A single methionine, set on a helix between a phenylalanine and a pair of glutamates, marked the site on our target, a NUMOD4 domain-containing protein from a Flavobacteriales bacterium. The binder was a nanobody of 113 residues. Every structure and outcome here was computed, and none was measured.

The target sequence: MHDQQFPLYRCSANGLNWYRIASFAEFTEVQRVGNRYILHRIKAETYPEKVRIMELVGLEHGSSECSRMEYENALSKSA

The starting nanobody: QVQLQESGGGLVQAGGSLRLSCAASGNTISGLTMGWYRQAPGKEREFVAAIASTGYTIYADSVKGRFTISRDNAKNTVYLQMNSLKPEDTAVYYCASMSELYWGQGTQVTVSS

The two are predicted to dock like this:
């Protein structure tokens, strides 16, 4: 079993998504669509959602570590 | 470009075991989440198991406790150990990257009663 310290913060390669990963079962995403910032809360119930968390934790598909501050900044724009 | 080749399928009695292998060539898969899907005739393809680049694994409820996915990055290979096989496990098993950019040709598993 791979022990992991949560929460983790991730950013998409294209710079339009900010993630706070609470566990292998749950994350929040702020998504920029045009001038809007949209907050999604994901509790992973489907296999694609569970795989998405695994990939984000693993920095796959060009995702990168980003700071809590970067995430919180994006989140503030969704309100 | 990655080519995936499954092997290890065959005919086995219910309660038996098989180990499937998925050998990758053309590029490394060590940084990818890899997985197994299966498809029985007349049914939709279904998820079986996935293993992240970190080594974390998930399983479909129908196979949890019976199947084990693993990887050997030095051999650029993913494995599926299938124990306590049941007739309902009969299907063509496909190895794939979870981004679905790469798929194998499939290997037939037939579990007889």
């Amino acid at each position: 079993m791979h022990d992991q310290q949560f929460p983790l913060y991730r950013c998409s390669a294209n710079g339009l998504n900010w993630y706070r990963i609470a566990s292998f079962a749950e994350f929040t995403e702020v998504q920029r669509v045009g001038n809007r910032y949209i907050l999604h809360r994901i509790k992973a119930e489907t296999y694609p959602e569970k795989v998405r968390i695994m990939e984000l934790v693993g920095l796959e598909h060009g995702s990168s570590e980003c700071s809590r501050m970067e995430y919180e900044n994006a989140l503030s724009k969704s309100a | 470009q990655v080519q995936l080749q499954e092997s290890g399928g065959g005919l086995v009695q219910a309660g038996g075991s098989l180990r499937l292998s998925c050998a990758a060539s053309g590029n490394t898969i060590s940084g990818l989440t890899m997985g197994w899907y299966r498809q029985a005739p007349g049914k939709e393809r279904e998820f079986v198991a996935a293993i992240a680049s970190t080594g974390y694994t998930i399983y479909a409820d129908s196979v949890k406790g019976r199947f084990t996915i693993s990887r050997d990055n030095a051999k650029n290979t993913v494995y599926l150990q299938m124990n306590s096989l049941k007739p309902e496990d009969t299907a063509v098993y496909y190895c794939a990257s979870m981004s679905e950019l790469y798929w194998g040709q499939g290997t037939q598993v037939t579990v007889s009663s």

Residues are numbered straight along each chain, without an antibody scheme. At the start, the binder's Ala52, Tyr56 and Ile58 in CDR2 lay against that methionine, target Met54. Binder Thr33 and Ser53 hydrogen-bonded to target Glu60, and framework Phe47 and Asp61 met target Tyr47. Each variant was built from, and compared with, the leading design at the time, which I'll call the reference.

We began with A50K and S53A in CDR2. Binder Ala50 had grazed target Val51 and Met54, while Ser53 had bonded to Glu60. The variant was predicted to bind more weakly, and no reliable pose emerged. A long, charged lysine may have suited that hydrophobic spot poorly, and alanine has no hydroxyl to offer, but the effects could not be separated.

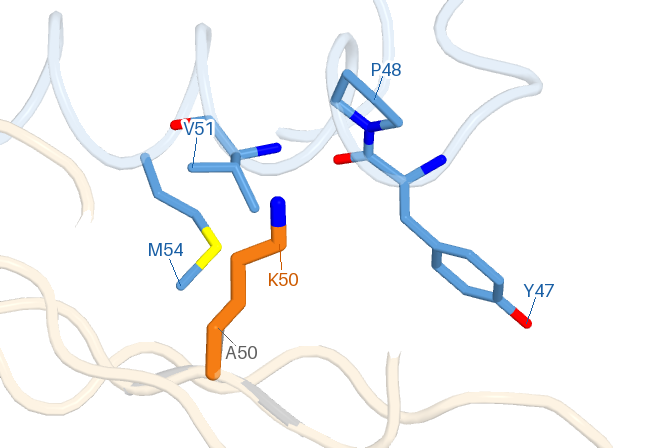
A50K near target Val51 and Met54, laid onto the earlier pose, with the old side chain gray, the new one orange and target residues blue. These views use one predicted model apiece and draw its polar contacts as dashes; the text counts only contacts that most of the models share.

Y56V replaced the binder's ring that rested on target Phe24 and Met54. Predicted binding was weaker, and the complex could not be placed with confidence. Valine was probably too short to cover both residues.

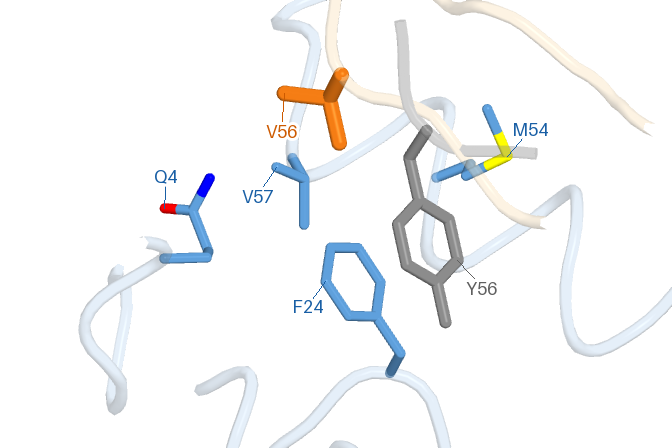
Y56V beside target Phe24, Met54 and Val57.

Then came M98R in CDR3, where the binder's methionine had leaned on target Val51. This variant was predicted to bind much more tightly and became the reference. Arg98 lay along target Glu55 and formed a salt bridge with it, the likely source of the gain. Elsewhere, binder Thr33 and Ala50 settled against target Met54, while Ser53 gave up a hydrogen bond to Glu60.

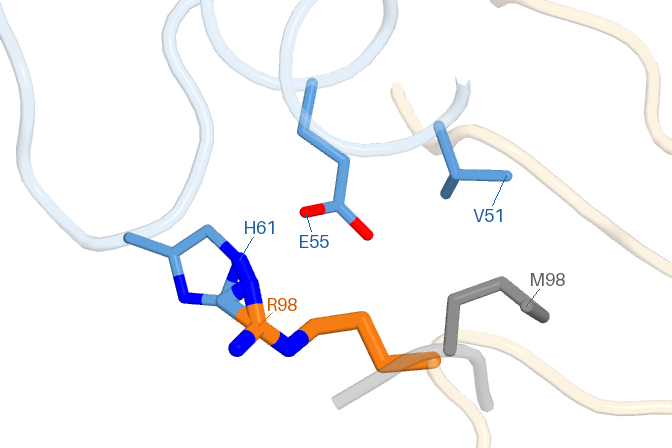
M98R with target Val51, Glu55 and His61.

A52P, S53G and Y56F were made together. Binder Ala52 had touched target Met54, Ser53 now only brushed Gly58, and Tyr56 covered His2, Phe24 and Met54. The prediction was for far weaker binding, with no dependable pose. Proline next to glycine could have reshaped CDR2, though the missing tyrosine hydroxyl might also have mattered.

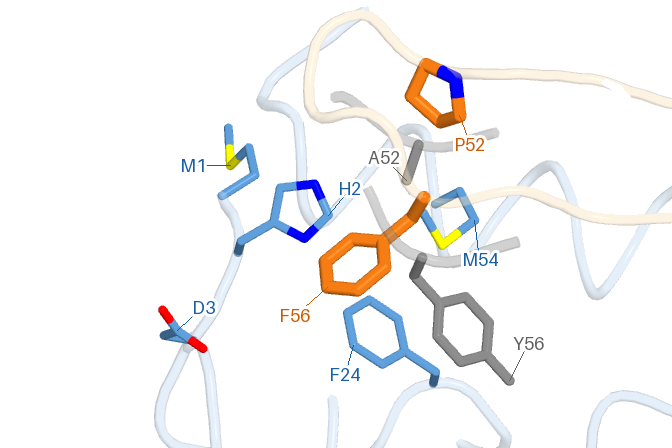
Y56F and A52P near target His2, Phe24 and Met54.

Another variant combined T33I, T54M and Y56F. In CDR1, binder Thr33 had both contacted target Met54 and bonded to Glu60. Binder Thr54 had skimmed the target's N-terminal residues, Phe24 and Val57, and Tyr56 lay as before. This set was expected to bind much more weakly, and its placement was uncertain. Isoleucine cannot make threonine's side-chain hydrogen bond, which was one possible cause among several.

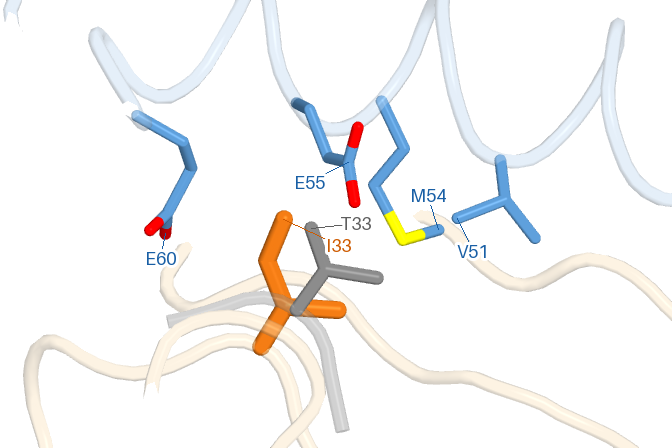
T33I among target Val51, Met54, Glu55 and Glu60.

T33D changed that same binder threonine alone, at its post between target Met54 and Glu60. Much weaker binding was predicted. There was no trustworthy pose to inspect, but aspartate would have swapped a hydrogen-bond donor for a negative charge close to target Glu55 and Glu60, making repulsion plausible.

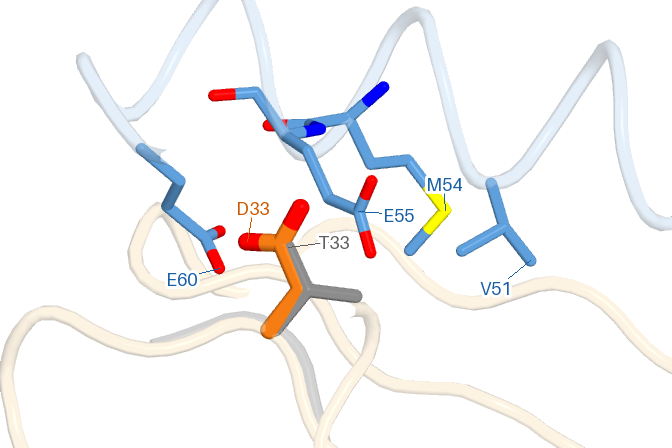
T33D laid onto the earlier pose, near target Met54, Glu55 and Glu60.

With A52D, we turned to the binder's small alanine against target Met54. The variant was predicted to bind far more weakly. Asp52 still touched the methionine, so the contacts alone did not explain it. Most likely, a carboxylate pressed against a hydrophobic side chain lost its water and gained no partner in return.

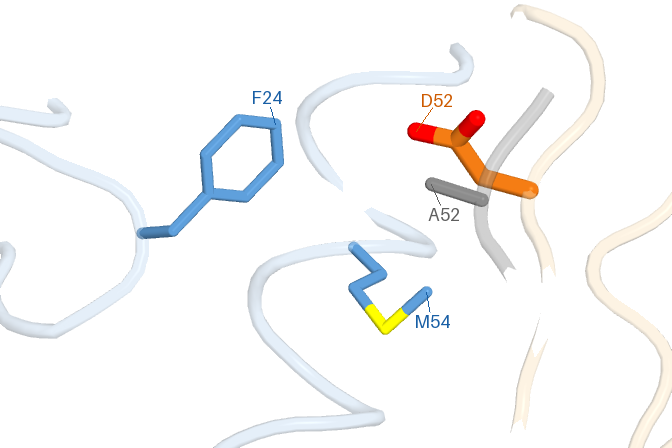
A52D beside target Phe24 and Met54.

Next were T33Y, Y56W and Y59I. Binder Thr33 had held target Met54 and Glu60, Tyr56 had covered His2, Phe24 and Met54, and Tyr59 had just reached Tyr47. Binding came out far weaker in the prediction, without a settled pose. Larger rings at binder positions 33 and 56 may have crowded the interface, although neither was tested alone.

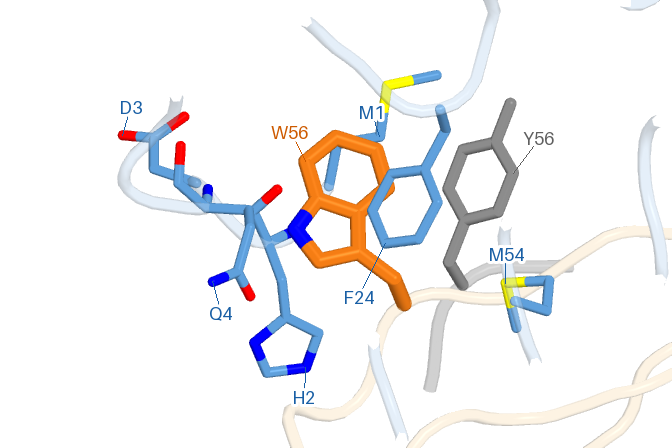
Y56W near target His2, Gln4, Phe24 and Met54.

R98Y exchanged the binder's arginine, the partner of target Glu55, for an aromatic ring. It was predicted to bind much more weakly. Tyr98 rested on target Pro48 instead, binder Ser53 bonded to Glu60 again, and Thr33 came off Met54. The new contacts apparently could not make up for the salt bridge.

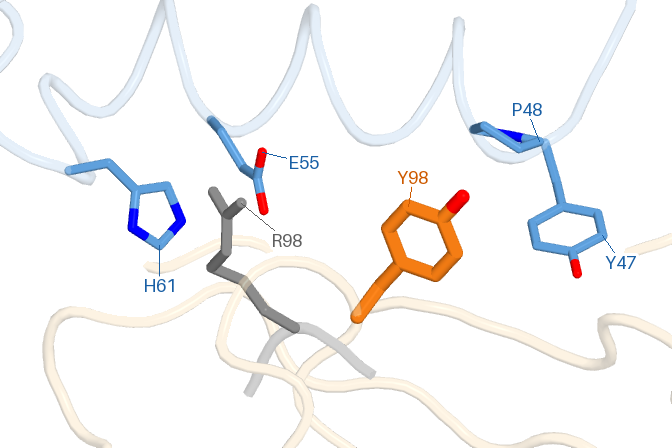
R98Y with target Tyr47, Pro48, Glu55 and His61.

R98S put a small polar residue in place of that same arginine on target Glu55. Predicted binding weakened, though less steeply than with tyrosine. Ser98 found a hydrogen bond to target Glu60, which perhaps recovered part of what the charge pair had provided.

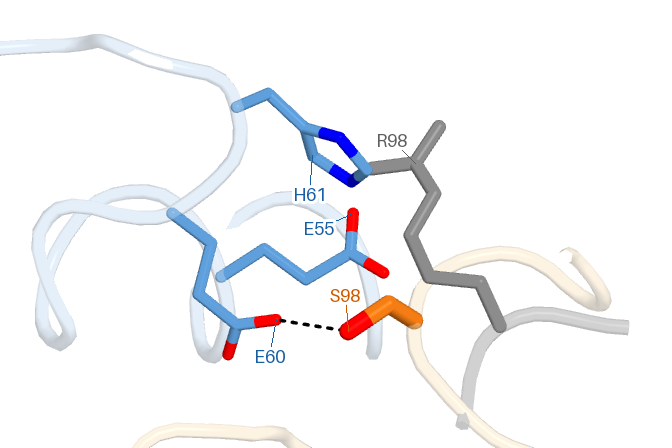
R98S near target Glu55, Glu60 and His61.

Back in CDR2, we saw A50Y, T54K and G55A together. Binder Ala50 had sat against target Met54, Thr54 had lightly touched the edge by Phe24 and Val57, and Gly55 had no consistent partner. The computed outcome was far weaker binding, and no convincing pose was found. Tyrosine may have been too large for the alanine's space, or the loop may have needed its glycine to turn.

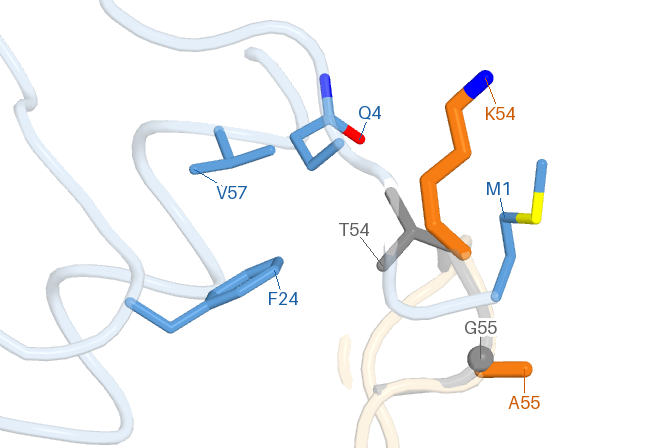
T54K and G55A laid onto the earlier pose, near target Gln4, Phe24 and Val57.

G31L and L32E altered CDR1, where binder Gly31 had grazed target Gly58 and Glu60, and Leu32 had lain against Glu60. The pair was predicted to bind much more weakly, with the pose left unresolved. A glutamate facing a glutamate was one suspect, and added bulk at the glycine was another.

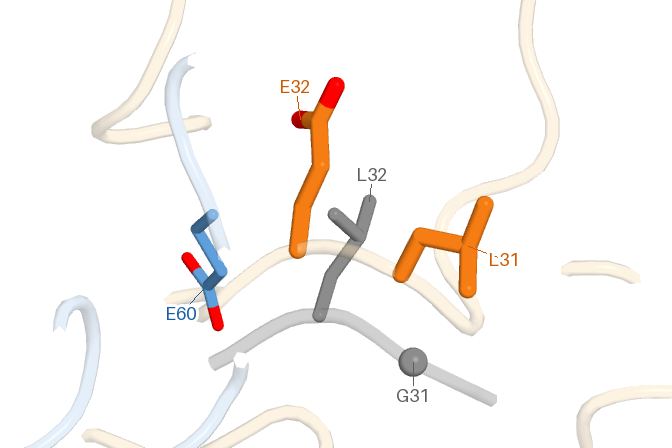
L32E and G31L beside target Glu60.

A further variant carried A52H, I58W and Y59I. Binder Ala52 and Ile58 had both pressed on target Met54, and Tyr59 had brushed Tyr47. Here the modelled binding was far weaker, and no pose could be trusted. Bulky rings on either side of the methionine might simply not have fitted.

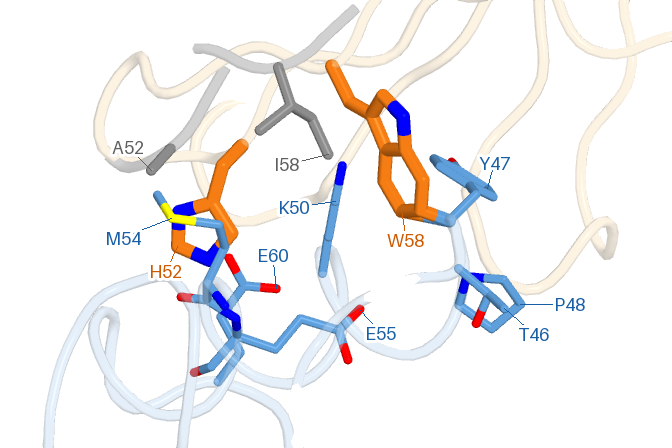
I58W and A52H near target Tyr47, Lys50 and Met54.

L32I and T54P changed the binder's leucine on target Glu60 and its threonine at the Phe24 edge. The variant was expected to bind much more weakly and had no reliable placement. Proline could have strained the CDR2 turn, though isoleucine's branching might equally have disturbed CDR1.

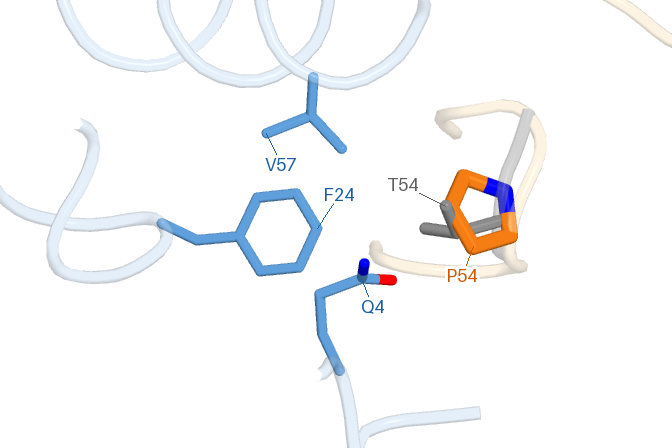
T54P laid onto the earlier pose, near target Gln4, Phe24 and Val57.

L32F came with R98K, replacing the binder residues that met target Glu60 and Glu55, respectively. Far weaker binding was predicted. Phe32 kept the contact with Glu60, but Lys98 only grazed Glu55, and binder Tyr56 slipped off target Met54. Keeping the positive charge had not preserved the salt bridge, though the phenylalanine may have shared in the loss.

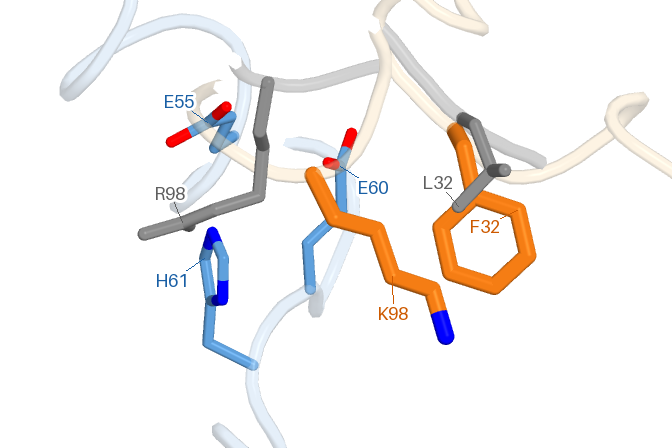
R98K and L32F with target Glu55, Glu60 and His61.

We then had T54V, I58L and R98K. Binder Thr54 had skimmed the Phe24 edge of the target, Ile58 had lain on Met54, and Arg98 had paired with Glu55. This combination was predicted to bind more tightly, and it took over as the reference. Val54 still made only glancing contact, while Leu58 reached target Lys50 as well as Met54. Lys98 again hardly met Glu55, but the backbone of binder Ser99 now bonded to it. Better hydrophobic packing and that new bond may have outweighed the missing salt bridge, although no mutation could be credited individually.

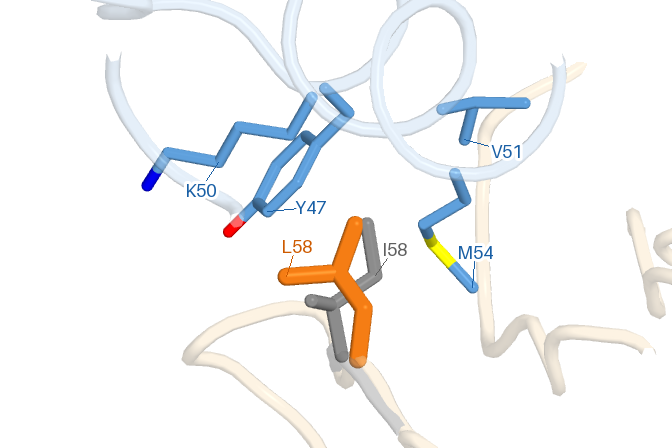
I58L among target Tyr47, Lys50, Val51 and Met54.

On that background came K98R and E100K in CDR3. Binder Lys98 had been just within reach of target Glu55, and Glu100 had no lasting contact. The prediction was for tighter binding, so both mutations were kept. Arg98 restored the salt bridge and lay against target Val51, while binder Ser99 lost its backbone bond to Glu55. Lys100 found no steady partner either. The arginine was the more visible explanation, but reversing a charge near an acidic patch could have helped from a distance.

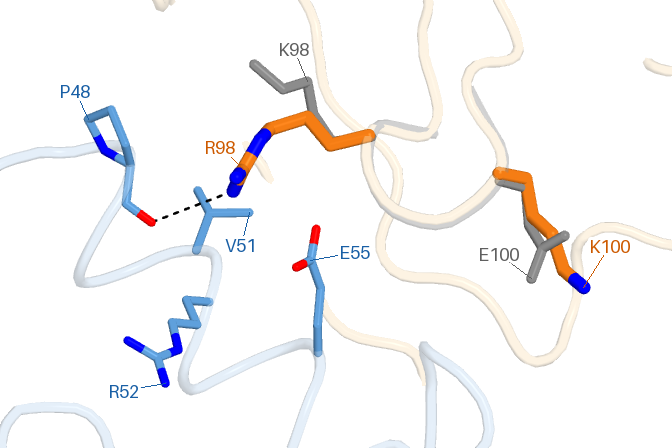
K98R and E100K near target Val51, Arg52 and Glu55.

That variant was the best overall. It differed from the start by T54V, I58L, M98R and E100K, had a confidently modelled interface, and was predicted to bind far more tightly than the starting nanobody.

Its sequence: QVQLQESGGGLVQAGGSLRLSCAASGNTISGLTMGWYRQAPGKEREFVAAIASVGYTLYADSVKGRFTISRDNAKNTVYLQMNSLKPEDTAVYYCASRSKLYWGQGTQVTVSS

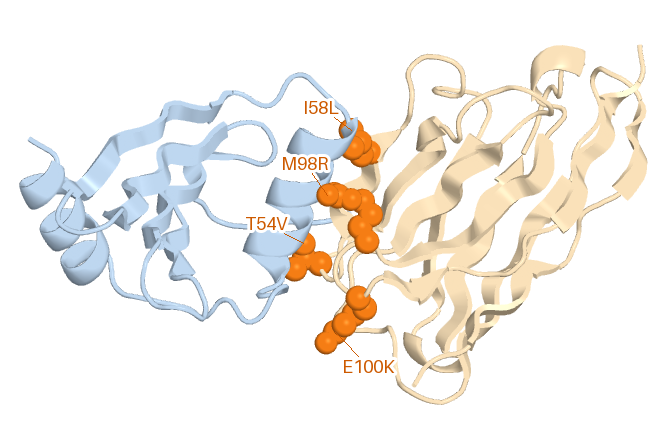
The final complex, with the target pale blue, the binder pale orange and the side chains that differ from the start as orange spheres.

So what did this target want? The predictions favored a close, uncharged enclosure for its Met54, made of the binder's small Ala50 and Ala52, the Tyr56 ring that also covered target Phe24, and an aliphatic residue at 58. Leucine there extended to target Lys50 and Tyr47, with the binder's framework Phe47, Ala60 and Asp61 also holding that tyrosine.

On the acidic side, they favored arginine at binder position 98 for target Glu55, and small hydroxyl-bearing residues, Thr33 and Ser99, for target Glu60. Binder Val54 and Lys100 were compatible with the best design, but their separate contributions remained unknown.

The clearest things to avoid were a negative charge at binder position 33 or 52, shrinking Tyr56 to valine, and trading Arg98 for tyrosine or serine. Large rings around target Met54 and prolines in CDR2 were also predicted to fare poorly, though they appeared only alongside other mutations.